Designing a minibinder for a Parcubacteria bis(5'-nucleosyl)-tetraphosphatase

The target is bis(5'-nucleosyl)-tetraphosphatase [asymmetrical] from the Parcubacteria group.

Target sequence: MPKEISAGIIIYHKTREGIKFLLLYHGGSYWNFPKGKIEKEEKSFQAALREIREETGLGQGDLKFKSNFKVYEKFTFWRRIVNKNVKVFKIVIFYLAETKNPIIKISKEHNGYGWFTHREAIKILEKYKDSQKVLTQACDFLRKGRPI

Starting binder sequence: EEELDDDDDFFVRSSRRVILKLLGQIYRAILYLVFDKDGTPFFVVRVLDDDDIALFSFFVPPSTFLSEFLSAR

All structures and effects on binding described here come from a prediction model, and none from a measurement at the bench.

1. Here Y32V is predicted to lower binding relative to the starting design, which remains the current lead. Y32 sits on the binder's second strand and lies across the target's W31, F116 and I124. Valine keeps the first two but loses I124, probably because it is too short to span the patch. The binder's S14 also gives up its hydrogen bond to the target's E120, and new contacts from binder V12 and S14 evidently do not compensate.

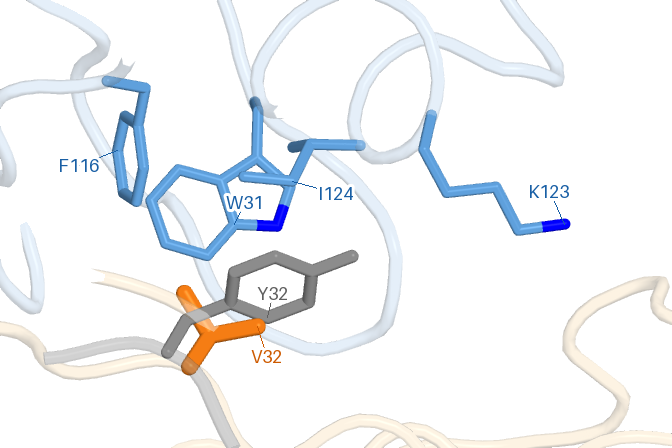
Y32V beside target W31, F116, K123 and I124, with the old side chain in gray, the new one in orange and target residues in blue. These views use one predicted model apiece and draw its polar contacts as dashes; a bond that most other predictions lack is treated as absent in the text.

2. With S14G+S57M, the predicted affinity falls sharply, and the model cannot place the binder with confidence. In the current lead, the loop residue S14 hydrogen-bonds to the target's K20 and E120 and rests against its F116, while S57, on the fourth strand, only grazes target G28 and S29. Glycine has no hydroxyl to offer and loosens the backbone, which makes it the likelier cause, though methionine may contribute.

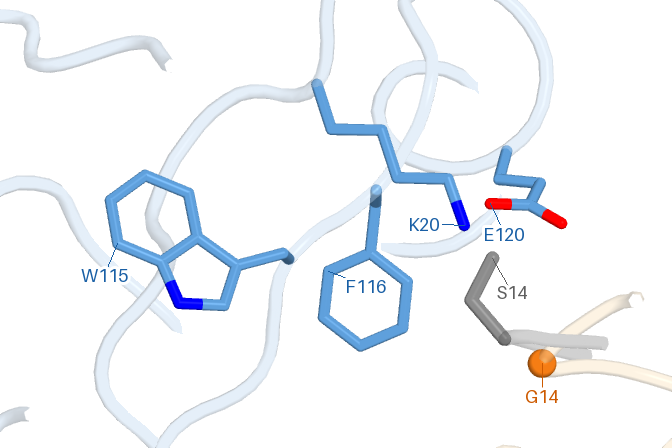
The binder's S14G site with target K20, W115, F116 and E120.

3. Following L33Q+F35L, the modelled complex shows severely impaired binding. Both positions are on the second strand, where L33 hardly meets the target but F35 leans on target Y113 and shares a backbone hydrogen bond with it. The binder moves to another pose, and neither new residue holds a contact. Leucine has the same backbone groups as phenylalanine, so the side chains at these positions may be what keeps the strand in place.

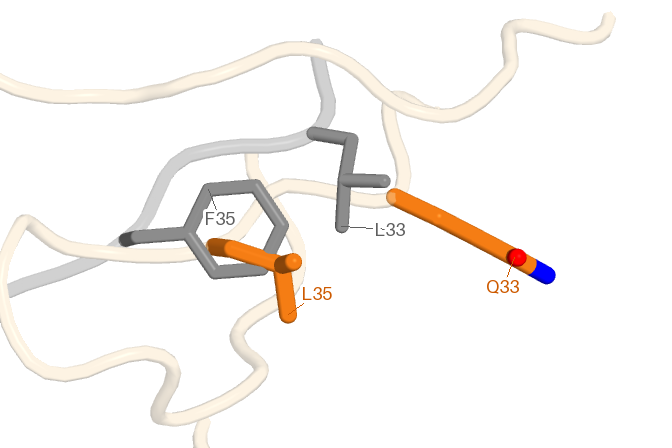
F35L and L33Q in superimposed binders, with no target residue near enough to draw.

4. In silico, V34Y+F35K should greatly lower affinity for the target. The binder's V34 fits against target W31, G112 and Y113, right beside the backbone pairing made by F35. In the variant the binder sits differently and both positions disengage. Tyrosine may be too large for the valine's place, and lysine puts a flexible, charged chain where a ring was, but the two effects cannot be separated.

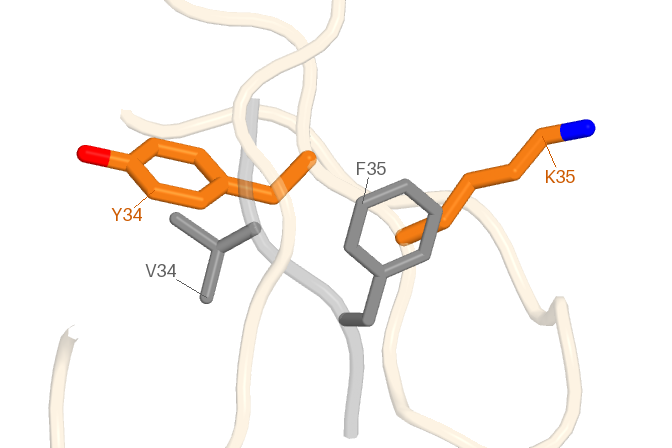
V34Y and F35K in superimposed binders, with no target residue in range.

5. One would expect the V34I+S57T variant to bind far more weakly than the current lead. No reliable pose emerges, although each substitution adds only one carbon. The fit of V34 against the target's W31, G112 and Y113 may leave no room to spare, or a branched residue at 57 may be unwelcome near target G28 and S29. The contacts do not explain so large an effect.

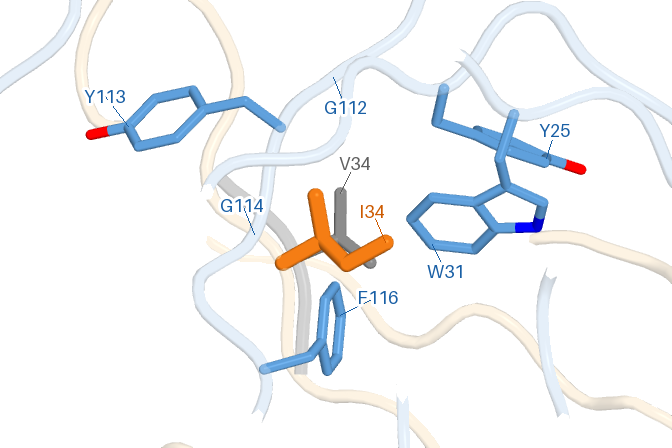
V34I laid onto the earlier pose, among target Y25, W31, G112, Y113, G114 and F116.

6. Against the target, the I53N form is predicted to perform worse than the current lead. I53 is a loop residue that only brushes the target's E126, yet with asparagine the pose changes and the position has no lasting contact. So faint an interaction hardly accounts for the result. Perhaps isoleucine helps shape the loop, whose D52 and A54 both bond to the target.

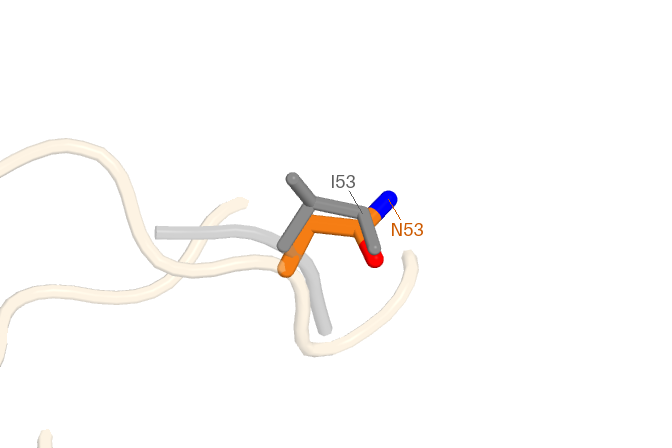
I53N in superimposed binders, with no target residue close enough to show.

7. Here Y32E lowers predicted binding drastically. The tyrosine's packing against target W31, F116 and I124 disappears, and the binder settles in a different pose. Burying a carboxylate on that nonpolar surface would mean stripping its water for little return, which would explain why glutamate fares worse than valine.

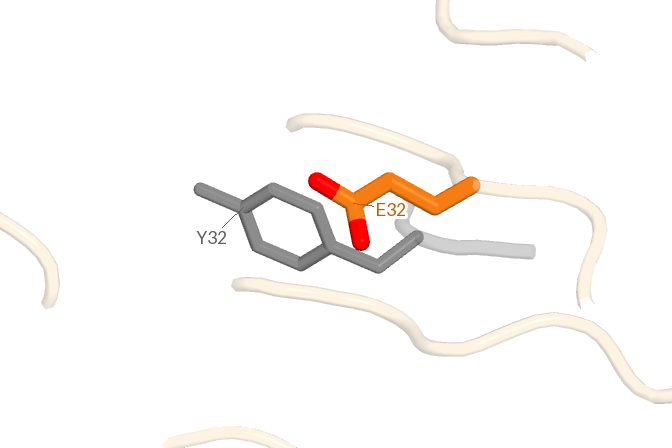
Y32E in superimposed binders, with no target residue nearby to draw.

8. With S14L, the computed affinity falls steeply, and no trustworthy pose remains. Leucine might in principle pack against the target's F116, but it cannot replace serine's hydrogen bonds to target K20 and E120, and it may crowd those charged groups. This substitution stands alone, so position 14 clearly matters to the model. Together with the glycine variant, it suggests a need for a small polar side chain.

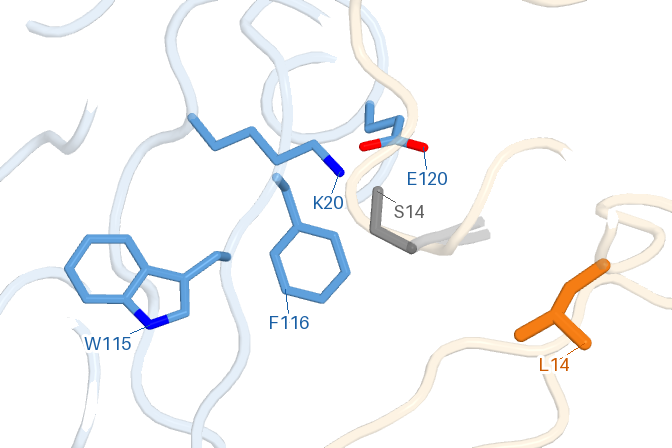
S14L laid onto the earlier pose, beside target K20, W115, F116 and E120.

9. Following A54S, the complex shows essentially unchanged binding in the prediction. In this binder loop, alanine hydrogen-bonds to the target's E126 through its backbone, and serine also forms a hydrogen bond to E126. It looks like an even exchange, and the starting design stays the current lead.

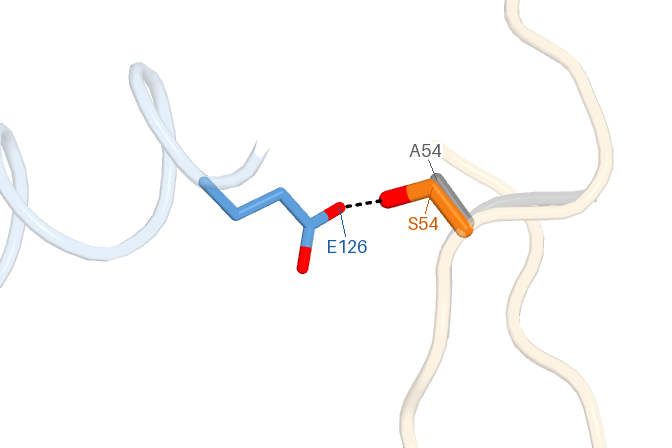
The binder's A54S site with target E126.

10. In silico, L33K+D36L should lower affinity by a wide margin. Both second-strand residues are only at the edge of contact, L33 near target Y113, G114 and F116, and D36 near target I106 and N111 to Y113. In the altered pose, K33 has no stable partner and L36 just grazes the target's I103. The lost contacts seem too slight to be the cause, so swapping nonpolar and charged character may instead disturb the strand carrying V34 and F35.

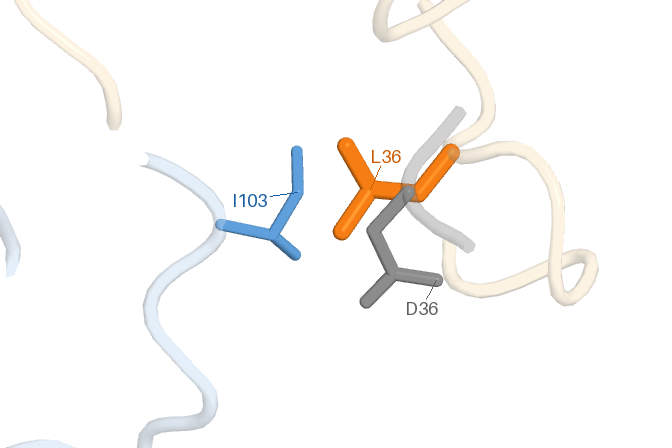
D36L in superimposed binders, with target I103.

11. One would expect the S14T+I53P variant to bind more weakly than the current lead. Threonine keeps the hydrogen bond to target E120 and the packing on target F116, but trades the bond to K20 for one to the target's W115 backbone. Proline skims target E126 much as isoleucine did. Despite a few gains elsewhere, the binder's S15 loses its backbone bond to E120, and its R46 lets go of target I124. The retained hydroxyl may be why the loss is milder than with glycine or leucine, though either substitution could cause it.

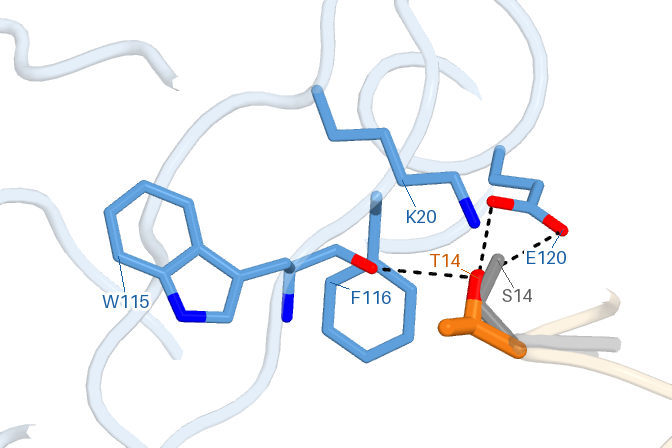
The binder's S14T site with target K20, W115, F116 and E120.

12. Against the target, the R46L+D52Y form is predicted to perform far worse than the current lead, with no dependable pose. R46, on the third strand, hydrogen-bonds to the backbone of target K123 and I124, lies against I124 and forms a salt bridge with target E126. The loop residue D52 makes both a salt bridge and a backbone hydrogen bond with target K123. The variant removes both complementary charges at once, a plausible cause that leaves their separate contributions unknown.

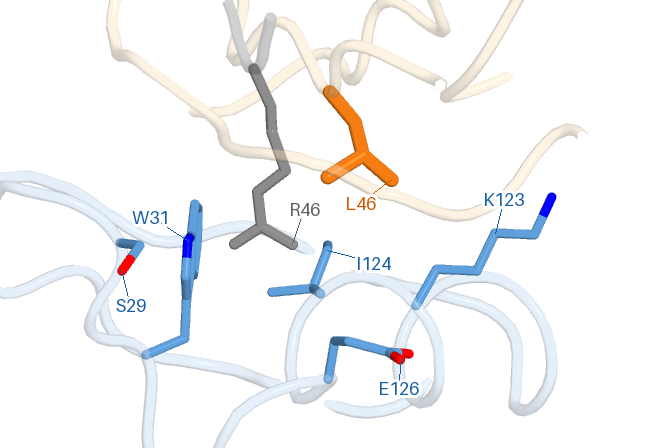
The binder's R46L site with target S29, W31, K123, I124 and E126.

13. Here Y32A+A54Y is predicted to weaken binding greatly. The binder shifts, losing both the packing of position 32 on target W31, F116 and I124 and the backbone bond from position 54 to target E126. Alanine covers even less surface than valine, so a loss fits the earlier results, but the bulky tyrosine in the loop could share the blame.

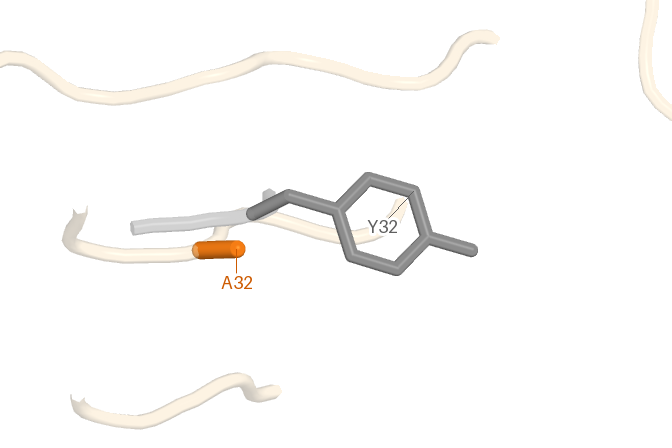
Y32A in superimposed binders, with no target residue within drawing range.

14. With L33F+F35L, the modelled affinity again falls sharply. The pose changes, position 35 loses its packing and backbone pairing with the target's Y113, and F33 finds no steady partner. Both substitutions are nonpolar, so hydrophobicity alone seems insufficient on this strand. F35L is shared with the third variant, which casts suspicion on it, but position 33 changes both times.

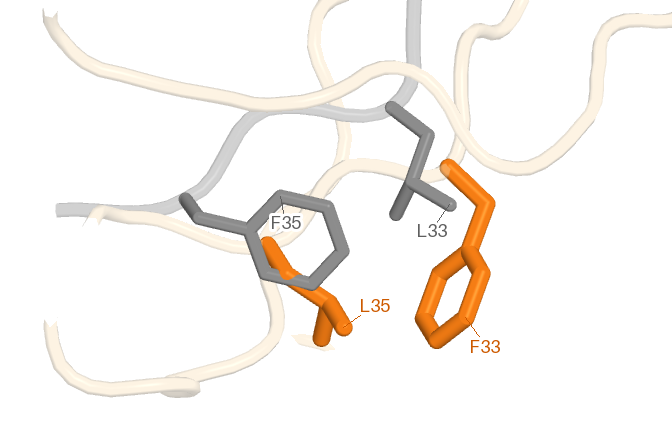
F35L and L33F in superimposed binders, with no target residue near enough to include.

15. Following Y32F, the complex is computed to bind about as well as before, and the current lead is kept. Phenylalanine still lies against target F116 and I124, although the packing on target W31 drops out. The hydroxyl therefore appears dispensable. Set beside valine, glutamate and alanine, this suggests that what counts is a large ring able to reach I124.

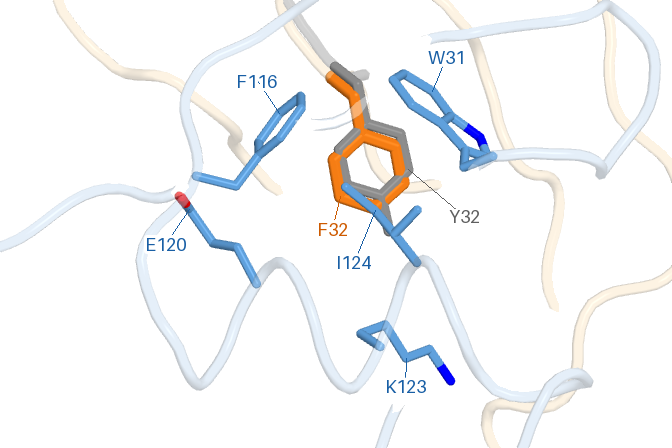
The binder's Y32F site with target W31, F116, E120, K123 and I124.

16. In silico, F42L should leave affinity about where it is. F42, on the third strand, makes only glancing contact with the target's N111 and G112, so there is little to lose when leucine makes none. The binder does adopt a different pose, which is reason for caution in calling the two residues equivalent. The substitution is not carried forward.

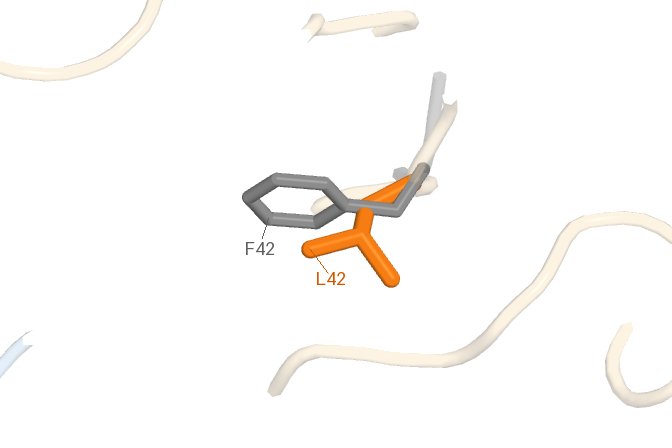
F42L in superimposed binders, with no target residue close enough to draw.

17. One would expect the S57D+S71V variant to bind more tightly than the current lead, and it takes over that role. Where serine barely reached target G28 and S29, aspartate hydrogen-bonds to S29 and packs against it. The binder's F42 also comes to rest on target G112. Position 71, in a loop, has no stable target contact before or after. A carboxylate is a good acceptor for a serine hydroxyl, so D57 is the more plausible source of the gain, though an indirect effect of V71 cannot be excluded.

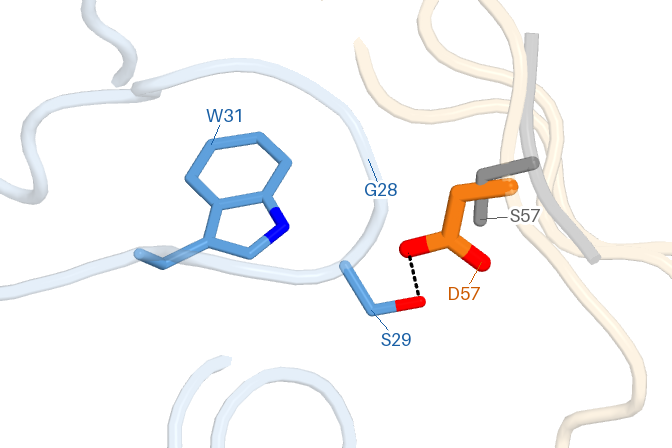
The binder's S57D site with target G28, S29 and W31.

18. Against the target, the A54S form of this new lead is predicted to perform better still, and it is adopted. The backbone hydrogen bond to target E126 is lost, and serine only brushes E126 and K127. The gains lie elsewhere, as the binder's F42 packs against target N111 and its F59 against target Y25. The local contacts do not explain the improvement, which may reflect a small reseating of the binder's strands. The same substitution was neutral in the starting design, so its value seems to depend on the background.

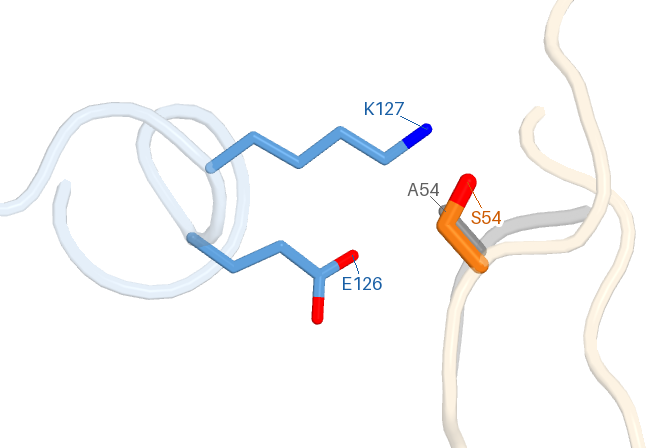
The binder's A54S site with target E126 and K127.

The best design overall carries A54S+S57D+S71V. It is predicted to bind better than the starting design, and its interface is modelled with confidence.

Final binder sequence: EEELDDDDDFFVRSSRRVILKLLGQIYRAILYLVFDKDGTPFFVVRVLDDDDISLFDFFVPPSTFLSEFLVAR

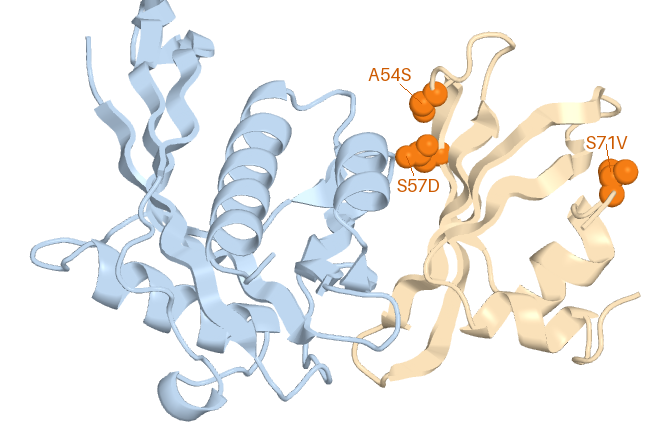
The whole final complex, with the target in pale blue, the binder in pale orange and the side chains that differ from the start as orange spheres.

For this target, the predictions favor a nonpolar center flanked by well-matched polar groups. Binder position 32 needs an aromatic ring, tyrosine or phenylalanine, over the target's W31, F116 and I124 patch. V34 and F35 are best kept against target W31, G112 and Y113, with the backbone pairing to Y113 intact, although they were only changed alongside other residues. The binder's F42, V44 and F59 extend the packing to target Y25, while its I30 and K37 rest on target K123 and I106, respectively.

Around that center, the model prefers serine at 14 for target K20 and E120, supported by binder S15, and the charged pair R46 and D52 facing target E126 and K123. It also favors aspartate at 57 beside target S29, where the final model keeps the packing but not the hydrogen bond, and serine at 54 in the background of D57 and V71. The predictions argue against small or charged residues at 32, replacing the serine at 14 with a nonpolar residue, and removing both charges at 46 and 52. They also counsel care at 33, 36 and 53, which hardly touch the target, yet every variant that altered them is predicted to bind more weakly.